The starting design is a nanobody that sits against the helices of a bacterial DUF5320 domain-containing protein, touching them with all three CDR loops.

Target sequence: MGRFEATLDQQQIQHGYSLLKLMEHLDHEMAVLNQQRLQEGLEEQERSRLTRVKRSHLRKIQDCIAELENSGFNQWLLERRLT

Starting nanobody: EVQLVESGGRLVRTGGSLRLSCAASGYTGIFATVGWFRQAPGKEREVVAAILSRLSGTWYADSVKGRFTISRDNAKNTVYLQMNSLKPEDTAVYYCARQSGLGGGDFTAENIDYWGQGTQVTVSS

Here is the predicted structure of the unmutated complex.
Amino acid sequence: MGRFEATLDQQQIQHGYSLLKLMEHLDHEMAVLNQQRLQEGLEEQERSRLTRVKRSHLRKIQDCIAELENSGFNQWLLERRLT
Amino acid sequence: EVQLVESGGRLVRTGGSLRLSCAASGYTGIFATVGWFRQAPGKEREVVAAILSRLSGTWYADSVKGRFTISRDNAKNTVYLQMNSLKPEDTAVYYCARQSGLGGGDFTAENIDYWGQGTQVTVSS
């Protein structure tokens, strides 16, 4: 059996791109957090706080990934780019 | 600057298997389409397979469906191409390719942001 072809309306497409953009922003913020966590003299309490913020960003990214997978956006994107 | 390094190309017999690797270094961003192109002597580069970074989603050219599998290891920033049931027609230089970002055009040779140097795969009779 062939694969289902994903069909998305314009709102679903825009939402998919919005989720990708959010994930890119969160990834950039995590790079900044990682640099801050490497600072010499950083107190343990502040290091723990930065770790919690990073974990929150990772969870948000994971939620975006799940939403994109459930929507069919990923396969739509690949087929758009490869046909 | 992103660098892509392919490895694993070699001579194999018809019916054999081979696994190619593409390791990325430098900042790569969280999203990209990464894929494998191949170029046989006297032919244009053609896309073979593609995968989304950090998302589920794969694509295969008809000529390799069921024989080739693209996969990734995000922790190592590495993309793999498992090639089974190899045929002489699969003989080519295989290139890893990355198109970064969200709004790029078609995944074609003209729109690729980064190329590896290529790895030779030769399938003998």

Numbering runs sequentially along each chain, and residues belong to the binder unless marked as the target's. CDR1 lies against target Met23, Glu24 and Asp27. CDR2 covers the target from Ile65 to Leu82, while CDR3 reaches target Leu20, Arg81 and Leu82.

Every structure, gain, loss and tie described here is a computational estimate, not a measurement. Each round edits the parent sequence, the best design so far, which only a superior variant replaces.

## Round 1

Problem: Glycine 57 grazes target Gln75 and Leu78, and glutamine 99 hydrogen-bonds to target Arg81. What follows from changing glycine 57 to serine and glutamine 99 to alanine?

Solution: The variant is far inferior by the score and has no reliable placement. Serine may crowd the helix and alanine lacks the bonding amide, so either could be responsible.

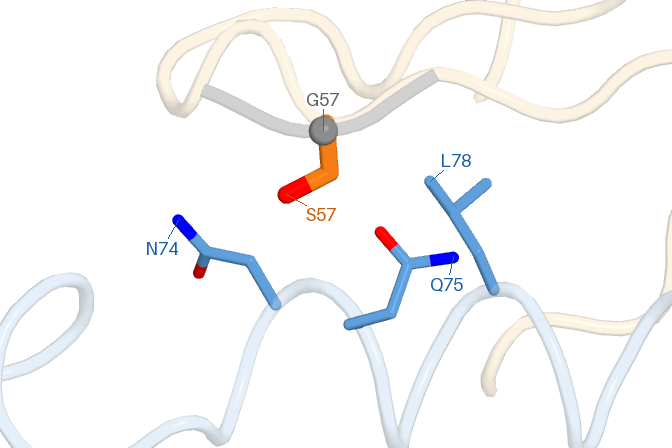
Glycine 57 to serine, overlaid on the parent pose near target Asn74, Gln75 and Leu78, with the old residue gray, the new orange and the target blue. Only one of the repeated predictions is pictured each time, with dashes for its possible hydrogen bonds; the text follows the consensus of the predictions, so the two can differ.

## Round 2

Problem: Phenylalanine 31 rests against target Met23 and Glu24, and tryptophan 59 against target Leu82. How does changing both to tyrosine fare?

Solution: By the score, it is far inferior. The pose becomes uncertain, suggesting that aromatic rings are not interchangeable at one or both sites.

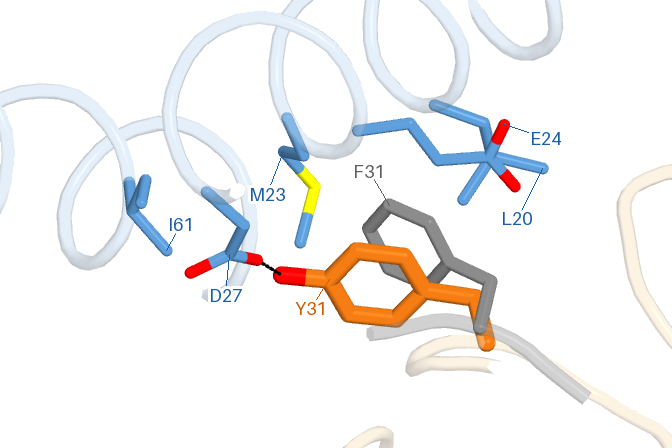
Phenylalanine 31 to tyrosine, beside target Met23 and Glu24.

## Round 3

Problem: Tyrosine 27 skims target Asp27, while leucine 102 contacts target Leu20 and bonds through its backbone to target Arg81. What about tyrosine 27 to valine with leucine 102 to isoleucine?

Solution: The two designs are about level, so the parent sequence stays. Val27 makes no lasting contact, but Ile102 preserves both of leucine's interactions, which probably explains the tie.

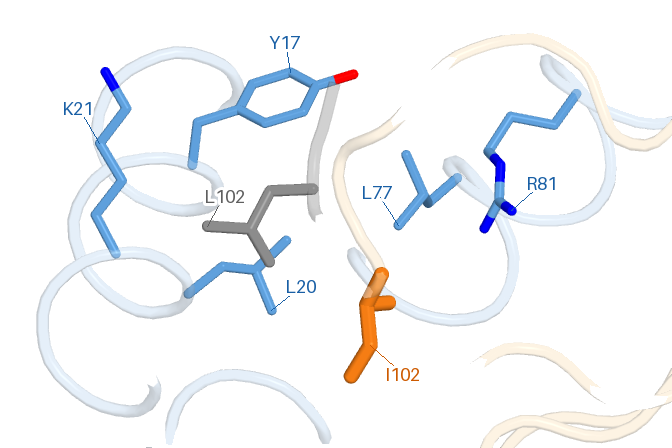
Leucine 102 to isoleucine, near target Leu20 and Arg81.

## Round 4

Problem: Leucine 52 meets target Asn74 and Leu78, leucine 55 meets target Ile65, Leu68 and Asn74, and leucine 102 meets target Leu20. What if we change leucine 52 to threonine, leucine 55 to asparagine and leucine 102 to valine?

Solution: The result is far inferior, with no dependable pose. Shorter or more polar side chains plausibly cover these largely hydrophobic patches poorly.

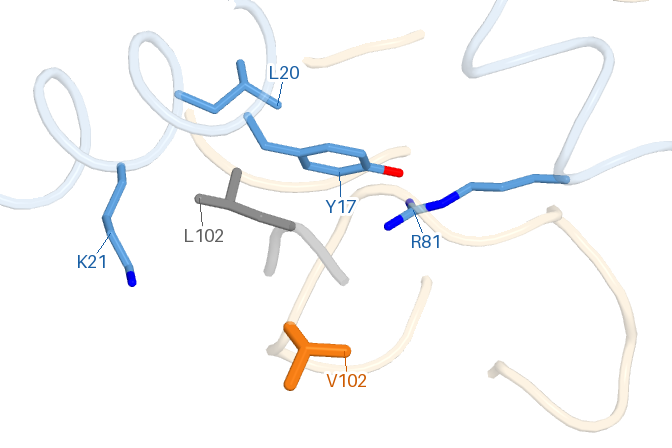
Leucine 102 to valine, overlaid on the parent pose near target Leu20 and Arg81.

## Round 5

Problem: Glycine 57 lies just within reach of target Gln75 and Leu78. What does glycine 57 to isoleucine do alone?

Solution: This single edit is far inferior by the score and leaves the placement unresolved. CDR2 may need glycine's small size here, or the backbone angles it allows.

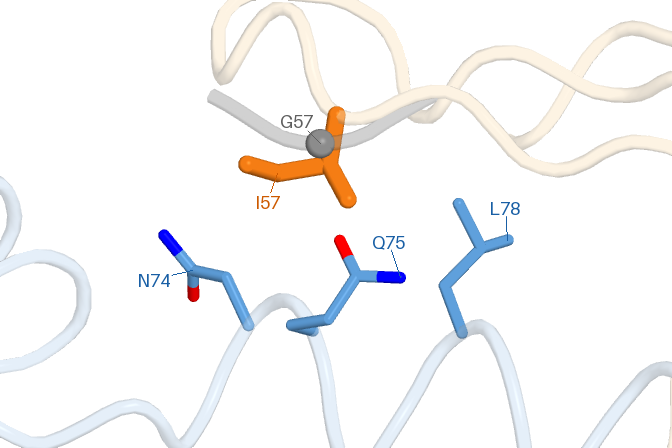
Glycine 57 to isoleucine, beside target Asn74, Gln75 and Leu78.

## Round 6

Problem: In CDR1, isoleucine 30 leans on target Asp27, and phenylalanine 31 on target Met23 and Glu24. How do isoleucine 30 to lysine and phenylalanine 31 to isoleucine fare?

Solution: The variant is superior and becomes the parent sequence. Lys30 only grazes target Asp27, Ile31 retains target Met23, and Arg54 of CDR2 gains a salt bridge to target Asp27. Together, the edits may give arginine better access to that carboxylate.

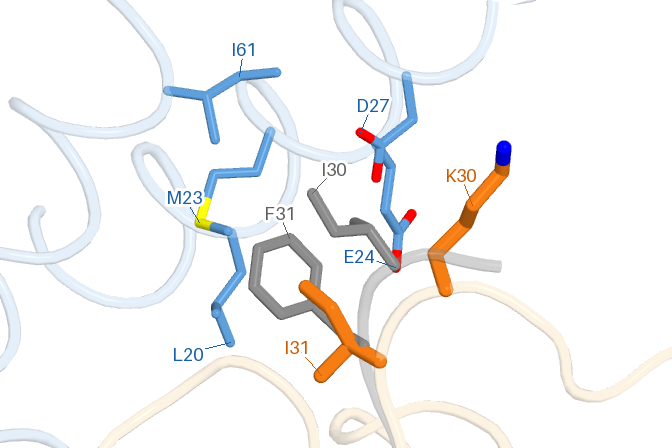
Phenylalanine 31 to isoleucine and isoleucine 30 to lysine, near target Met23, Glu24 and Asp27.

## Round 7

Problem: Leucine 52 contacts target Asn74 and Leu78, arginine 54 pairs with target Asp27, and glycine 57 skims target Gln75 and Leu78. What comes of leucine 52 to isoleucine, arginine 54 to glutamate and glycine 57 to arginine?

Solution: This combination is far inferior and cannot be placed reliably. Glutamate would face a like charge, though replacing Gly57 might suffice to explain the loss.

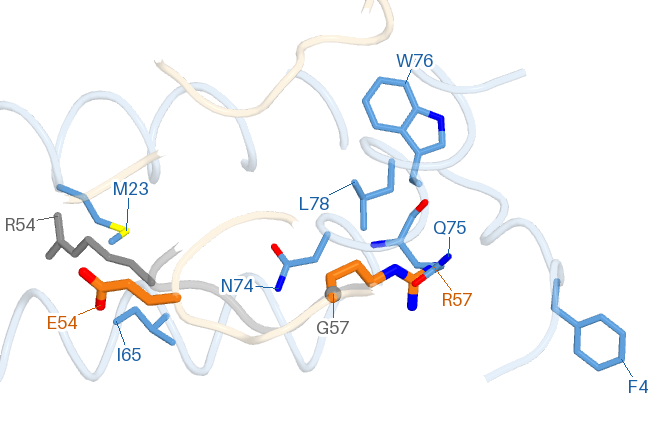
Glycine 57 to arginine and arginine 54 to glutamate, overlaid on the parent pose near target Met23, Ile65, Gln75 and Leu78.

## Round 8

Problem: Leucine 52 lies against target Asn74 and Leu78. Phenylalanine 107 covers target Leu82 and shares a backbone hydrogen bond with target Arg81. What about leucine 52 to arginine with phenylalanine 107 to tryptophan?

Solution: By the score, the pair is far inferior. No trustworthy pose emerges, perhaps because the larger side chains overfill the space along this helix.

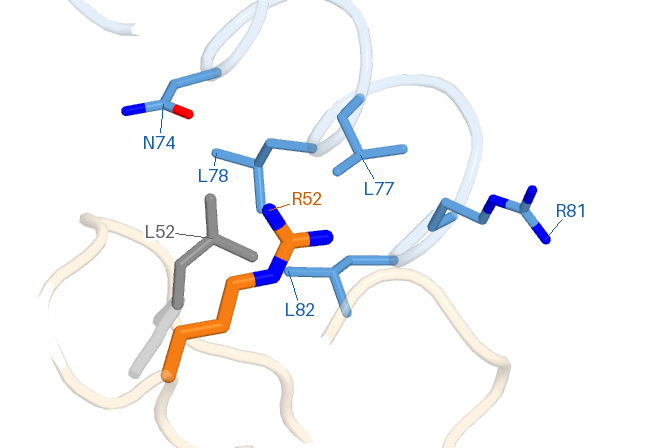
Leucine 52 to arginine, near target Asn74, Leu78 and Arg81.

## Round 9

Problem: Lysine 30 lightly touches target Asp27, as glycine 57 does target Gln75 and Leu78, and glycine 101 target Arg81. What follows from lysine 30 to arginine, glycine 57 to isoleucine and glycine 101 to aspartate?

Solution: The variant is far inferior. Asp101 forms a salt bridge with target Arg81 and Ile57 meets target Asn74 and Leu78, but Val47, Leu52 and Leu55 each lose packing. Ile57 may displace its neighbours, which would fit round 5.

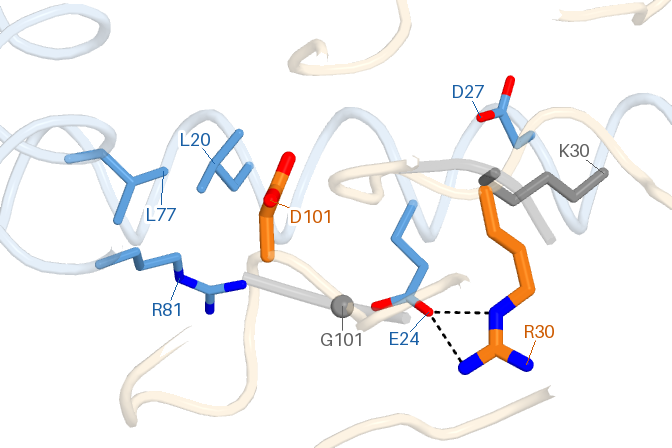
Glycine 101 to aspartate and lysine 30 to arginine, near target Asp27, Leu77 and Arg81.

## Round 10

Problem: Threonine 33 hydrogen-bonds to target Arg81. What happens on changing threonine 33 to isoleucine?

Solution: The edit is superior by the score and carries forward. Ile33 presses against target Arg81 and Ala50 gains contact with target Leu82, although Gln99 loses its bond to that arginine. Arginine has a long hydrocarbon stem, and nonpolar packing here apparently outweighs the lost hydrogen bonds.

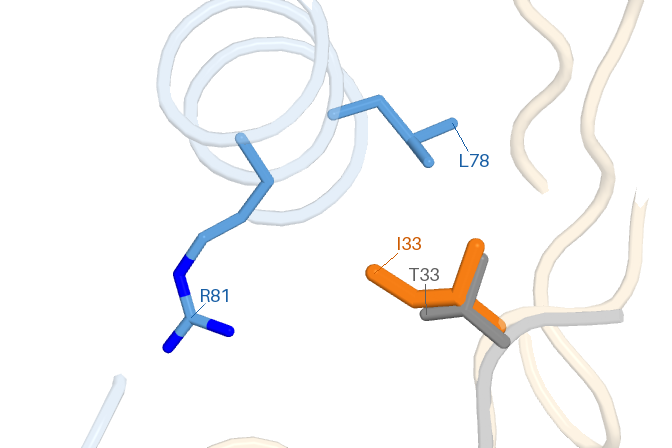
Threonine 33 to isoleucine, beside target Leu78 and Arg81.

## Round 11

Problem: Arginine 54 pairs with target Asp27, while leucine 102 touches target Leu20 and Leu77 and bonds to target Arg81. How do arginine 54 to alanine and leucine 102 to valine fare?

Solution: They are inferior to the parent sequence. The salt bridge disappears, and Val102 keeps its other partners but no longer reaches target Leu77. Either loss could matter.

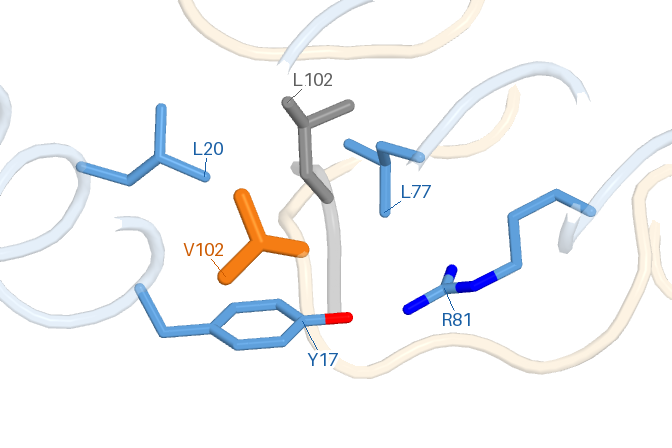
Leucine 102 to valine, near target Leu20, Leu77 and Arg81.

## Round 12

Problem: The backbone of glycine 105 hydrogen-bonds to target Arg81. What does glycine 105 to arginine do?

Solution: The score is essentially unchanged, and the edit is not kept. Arg105 only brushes target Arg81, suggesting a tolerant position where the added side chain contributes little.

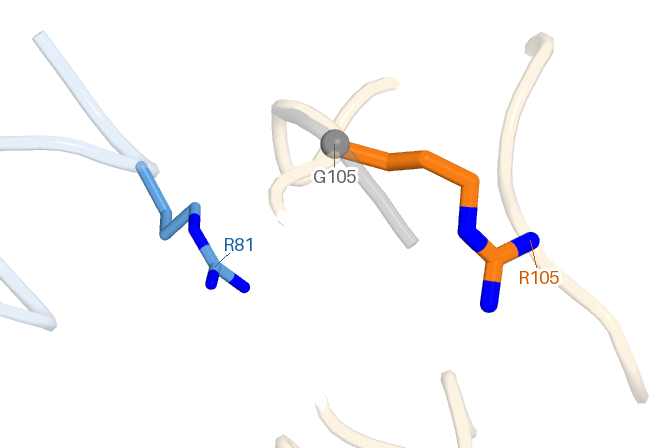
Glycine 105 to arginine, beside target Arg81.

## Round 13

Problem: Glycine 29 and lysine 30 now lack stable target contacts, while glycine 105 bonds to target Arg81. What comes of glycine 29 to proline, lysine 30 to glycine and glycine 105 to arginine?

Solution: Superior by the score, this variant becomes the parent sequence. Pro29 rests on target His28, and the backbones of Gly30 and Arg105 bond to target Asp27 and Arg81, respectively. Tyr27 now hydrogen-bonds to target His28 and lies against it and target Ala31. Rigid proline beside flexible glycine may reshape CDR1 to fit the helix, though neither edit is tested alone.

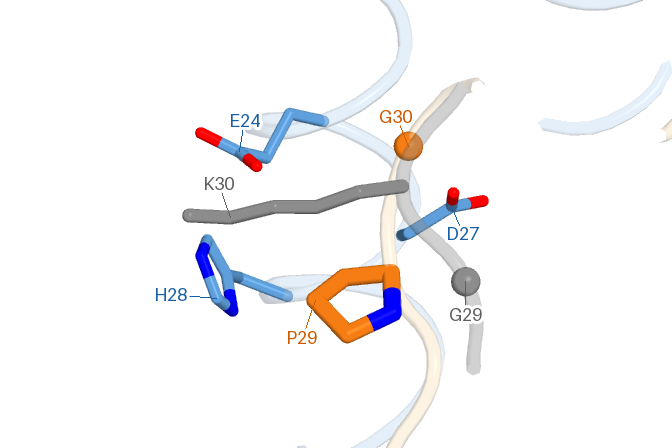
Glycine 29 to proline and lysine 30 to glycine near target Asp27 and His28, with the earlier binder overlaid on the variant's pose.

## Round 14

Problem: Tyrosine 27 engages target His28 and Ala31, glycine 101 bonds to target Arg81, and aspartate 106 forms a salt bridge with target Arg80. What about tyrosine 27 to histidine, glycine 101 to methionine and aspartate 106 to isoleucine?

Solution: The result is inferior. His27 keeps target His28 but loses target Ala31, and Ile106 gives up the salt bridge. New packing of Met101 against target Leu20 and Leu77 seemingly cannot compensate.

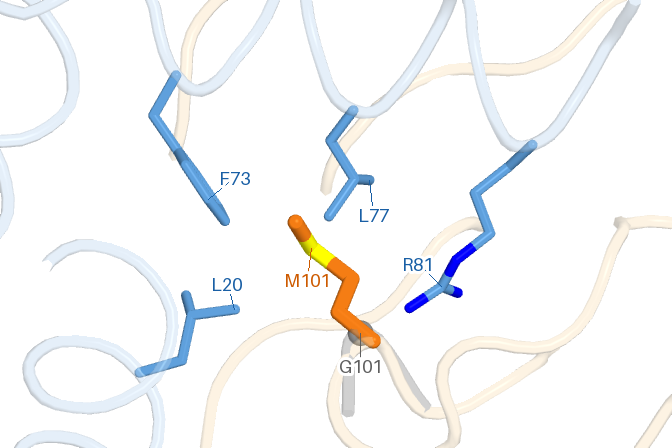
Glycine 101 to methionine, near target Leu20, Leu77 and Arg81.

## Round 15

Problem: Tyrosine 27 contacts target His28 and Ala31, glycine 30 bonds to target Asp27, and leucine 102 meets target Leu20 and Lys21. How do tyrosine 27 to serine, glycine 30 to asparagine and leucine 102 to phenylalanine fare?

Solution: By the score, they are inferior. Phe102 adds target Tyr17, but positions 27, 29 and 30 lose their contacts, and Ser100 and Gly101 lose backbone bonds to target Arg81. Loosening both loops probably outweighs the gain.

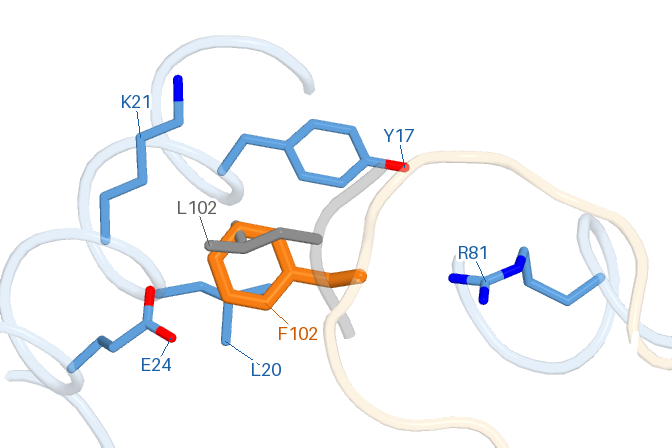
Leucine 102 to phenylalanine, beside target Tyr17, Leu20 and Lys21.

## Round 16

Problem: Proline 29 sits against target His28, and arginine 54 pairs with target Asp27. What follows from proline 29 to asparagine and arginine 54 to leucine?

Solution: The variant is far inferior. Both interactions vanish, along with Tyr27's hold on target His28 and Ala31. The likely cost is that CDR1 and CDR2 lose anchors on the same helix.

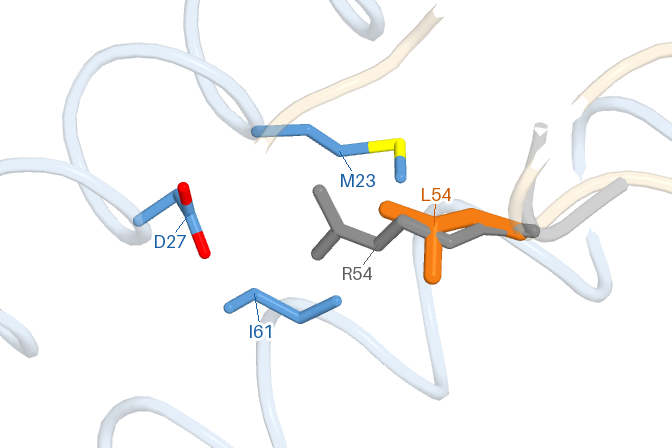
Arginine 54 to leucine, near target Met23, Asp27 and Ile61.

## Round 17

Problem: Glycine 30 bonds to target Asp27, while glycine 104 skims target Tyr17, Arg80 and Arg81. What do glycine 30 to serine and glycine 104 to proline do?

Solution: They yield an inferior design. Ser30 lacks the backbone bond, and Tyr27 and Pro29 slip off target His28. Both edits restrict the backbone, so either may disturb a loop's fit.

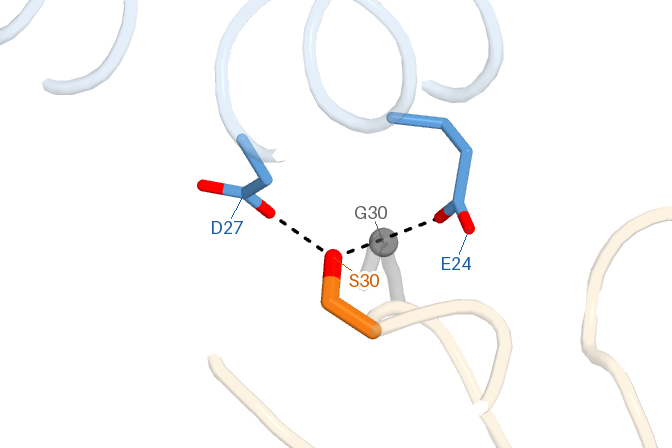
Glycine 30 to serine, beside target Glu24 and Asp27.

## Round 18

Problem: Leucine 52 touches target Asn74 and Leu78, glycine 101 bonds to target Arg81, and phenylalanine 107 covers target Arg81 and Leu82. What about leucine 52 to histidine, glycine 101 to glutamate and phenylalanine 107 to serine?

Solution: This set is inferior by the score. His52 bonds to the backbone of target Asn74, and both it and Glu101 reach target Leu77. However, Ser107 misses target Leu82 and Tyr27 leaves target His28 and Ala31, losses that may count for more.

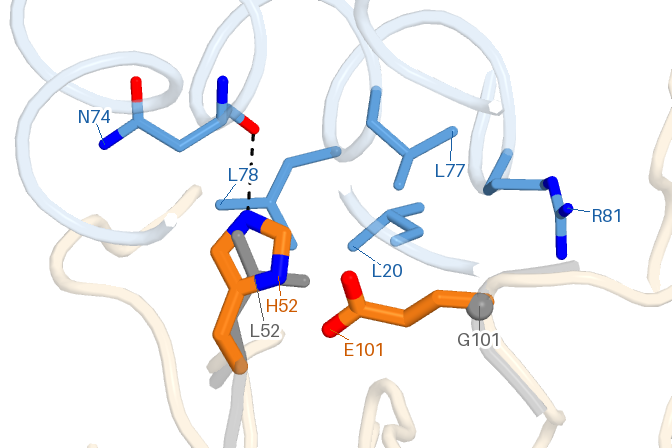
Leucine 52 to histidine and glycine 101 to glutamate, near target Asn74, Leu77 and Arg81.

## Round 19

Problem: Arginine 105 and phenylalanine 107 both make backbone bonds to target Arg81, and the ring covers target Arg81 and Leu82. How does changing both to aspartate fare?

Solution: The variant is inferior. Those contacts fade, and Tyr27 again loses its grip. Carboxylates might seem suited to an arginine-rich site, but they probably cannot replace the ring's hydrophobic packing.

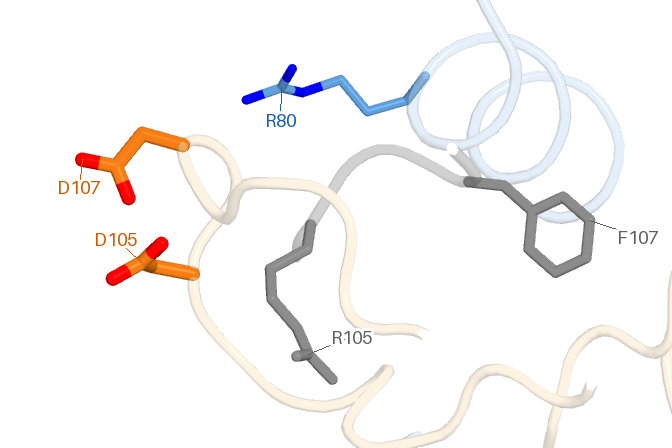
Phenylalanine 107 to aspartate and arginine 105 to aspartate near target Arg80, with the earlier binder overlaid on the variant's pose.

## What the predictions favor

The best design comes from round 13 and is far superior to the start by the score, with a confidently predicted interface. It differs from the start at Pro29, Gly30, Ile31, Ile33 and Arg105.

Final nanobody: EVQLVESGGRLVRTGGSLRLSCAASGYTPGIAIVGWFRQAPGKEREVVAAILSRLSGTWYADSVKGRFTISRDNAKNTVYLQMNSLKPEDTAVYYCARQSGLGGRDFTAENIDYWGQGTQVTVSS

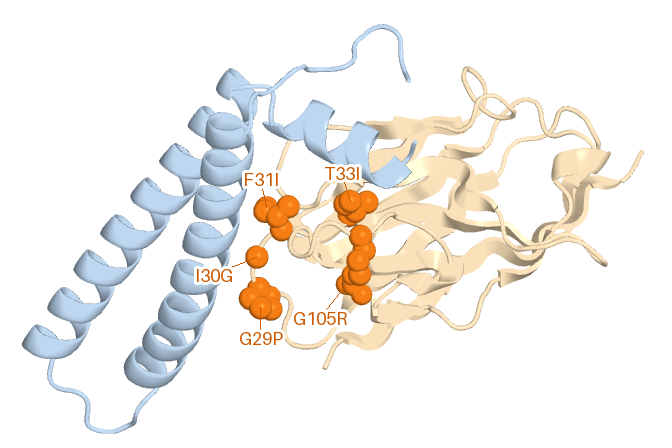
The whole final complex, with the target pale blue, the binder pale orange and side chains that differ from the start as orange spheres.

The predictions favor surrounding target Arg81 with nonpolar side chains at Ile33 and Phe107, plus hydrogen bonds from Gln99 and the CDR3 backbone. Val47, Ala50, Trp59 and Phe107 enclose target Leu82, while Leu52 covers target Leu78 and Leu55 covers target Ile65 and Leu68.

Across target Leu20 to Ala31, they favor aliphatic side chains at binder positions 31 and 102, and a Pro29–Gly30 pair that appears to bring Tyr27 onto target His28. Charges are favored where they have partners: Arg54 with target Asp27, and Asp106 with target Arg80. Position 105 accepts glycine or arginine.

The clearest thing to avoid is a side chain at position 57. Combined edits also argue against removing the salt bridges, making position 107 small and polar, or disturbing Pro29 and Gly30. New contacts tend not to improve predicted binding when they come at the expense of these anchors.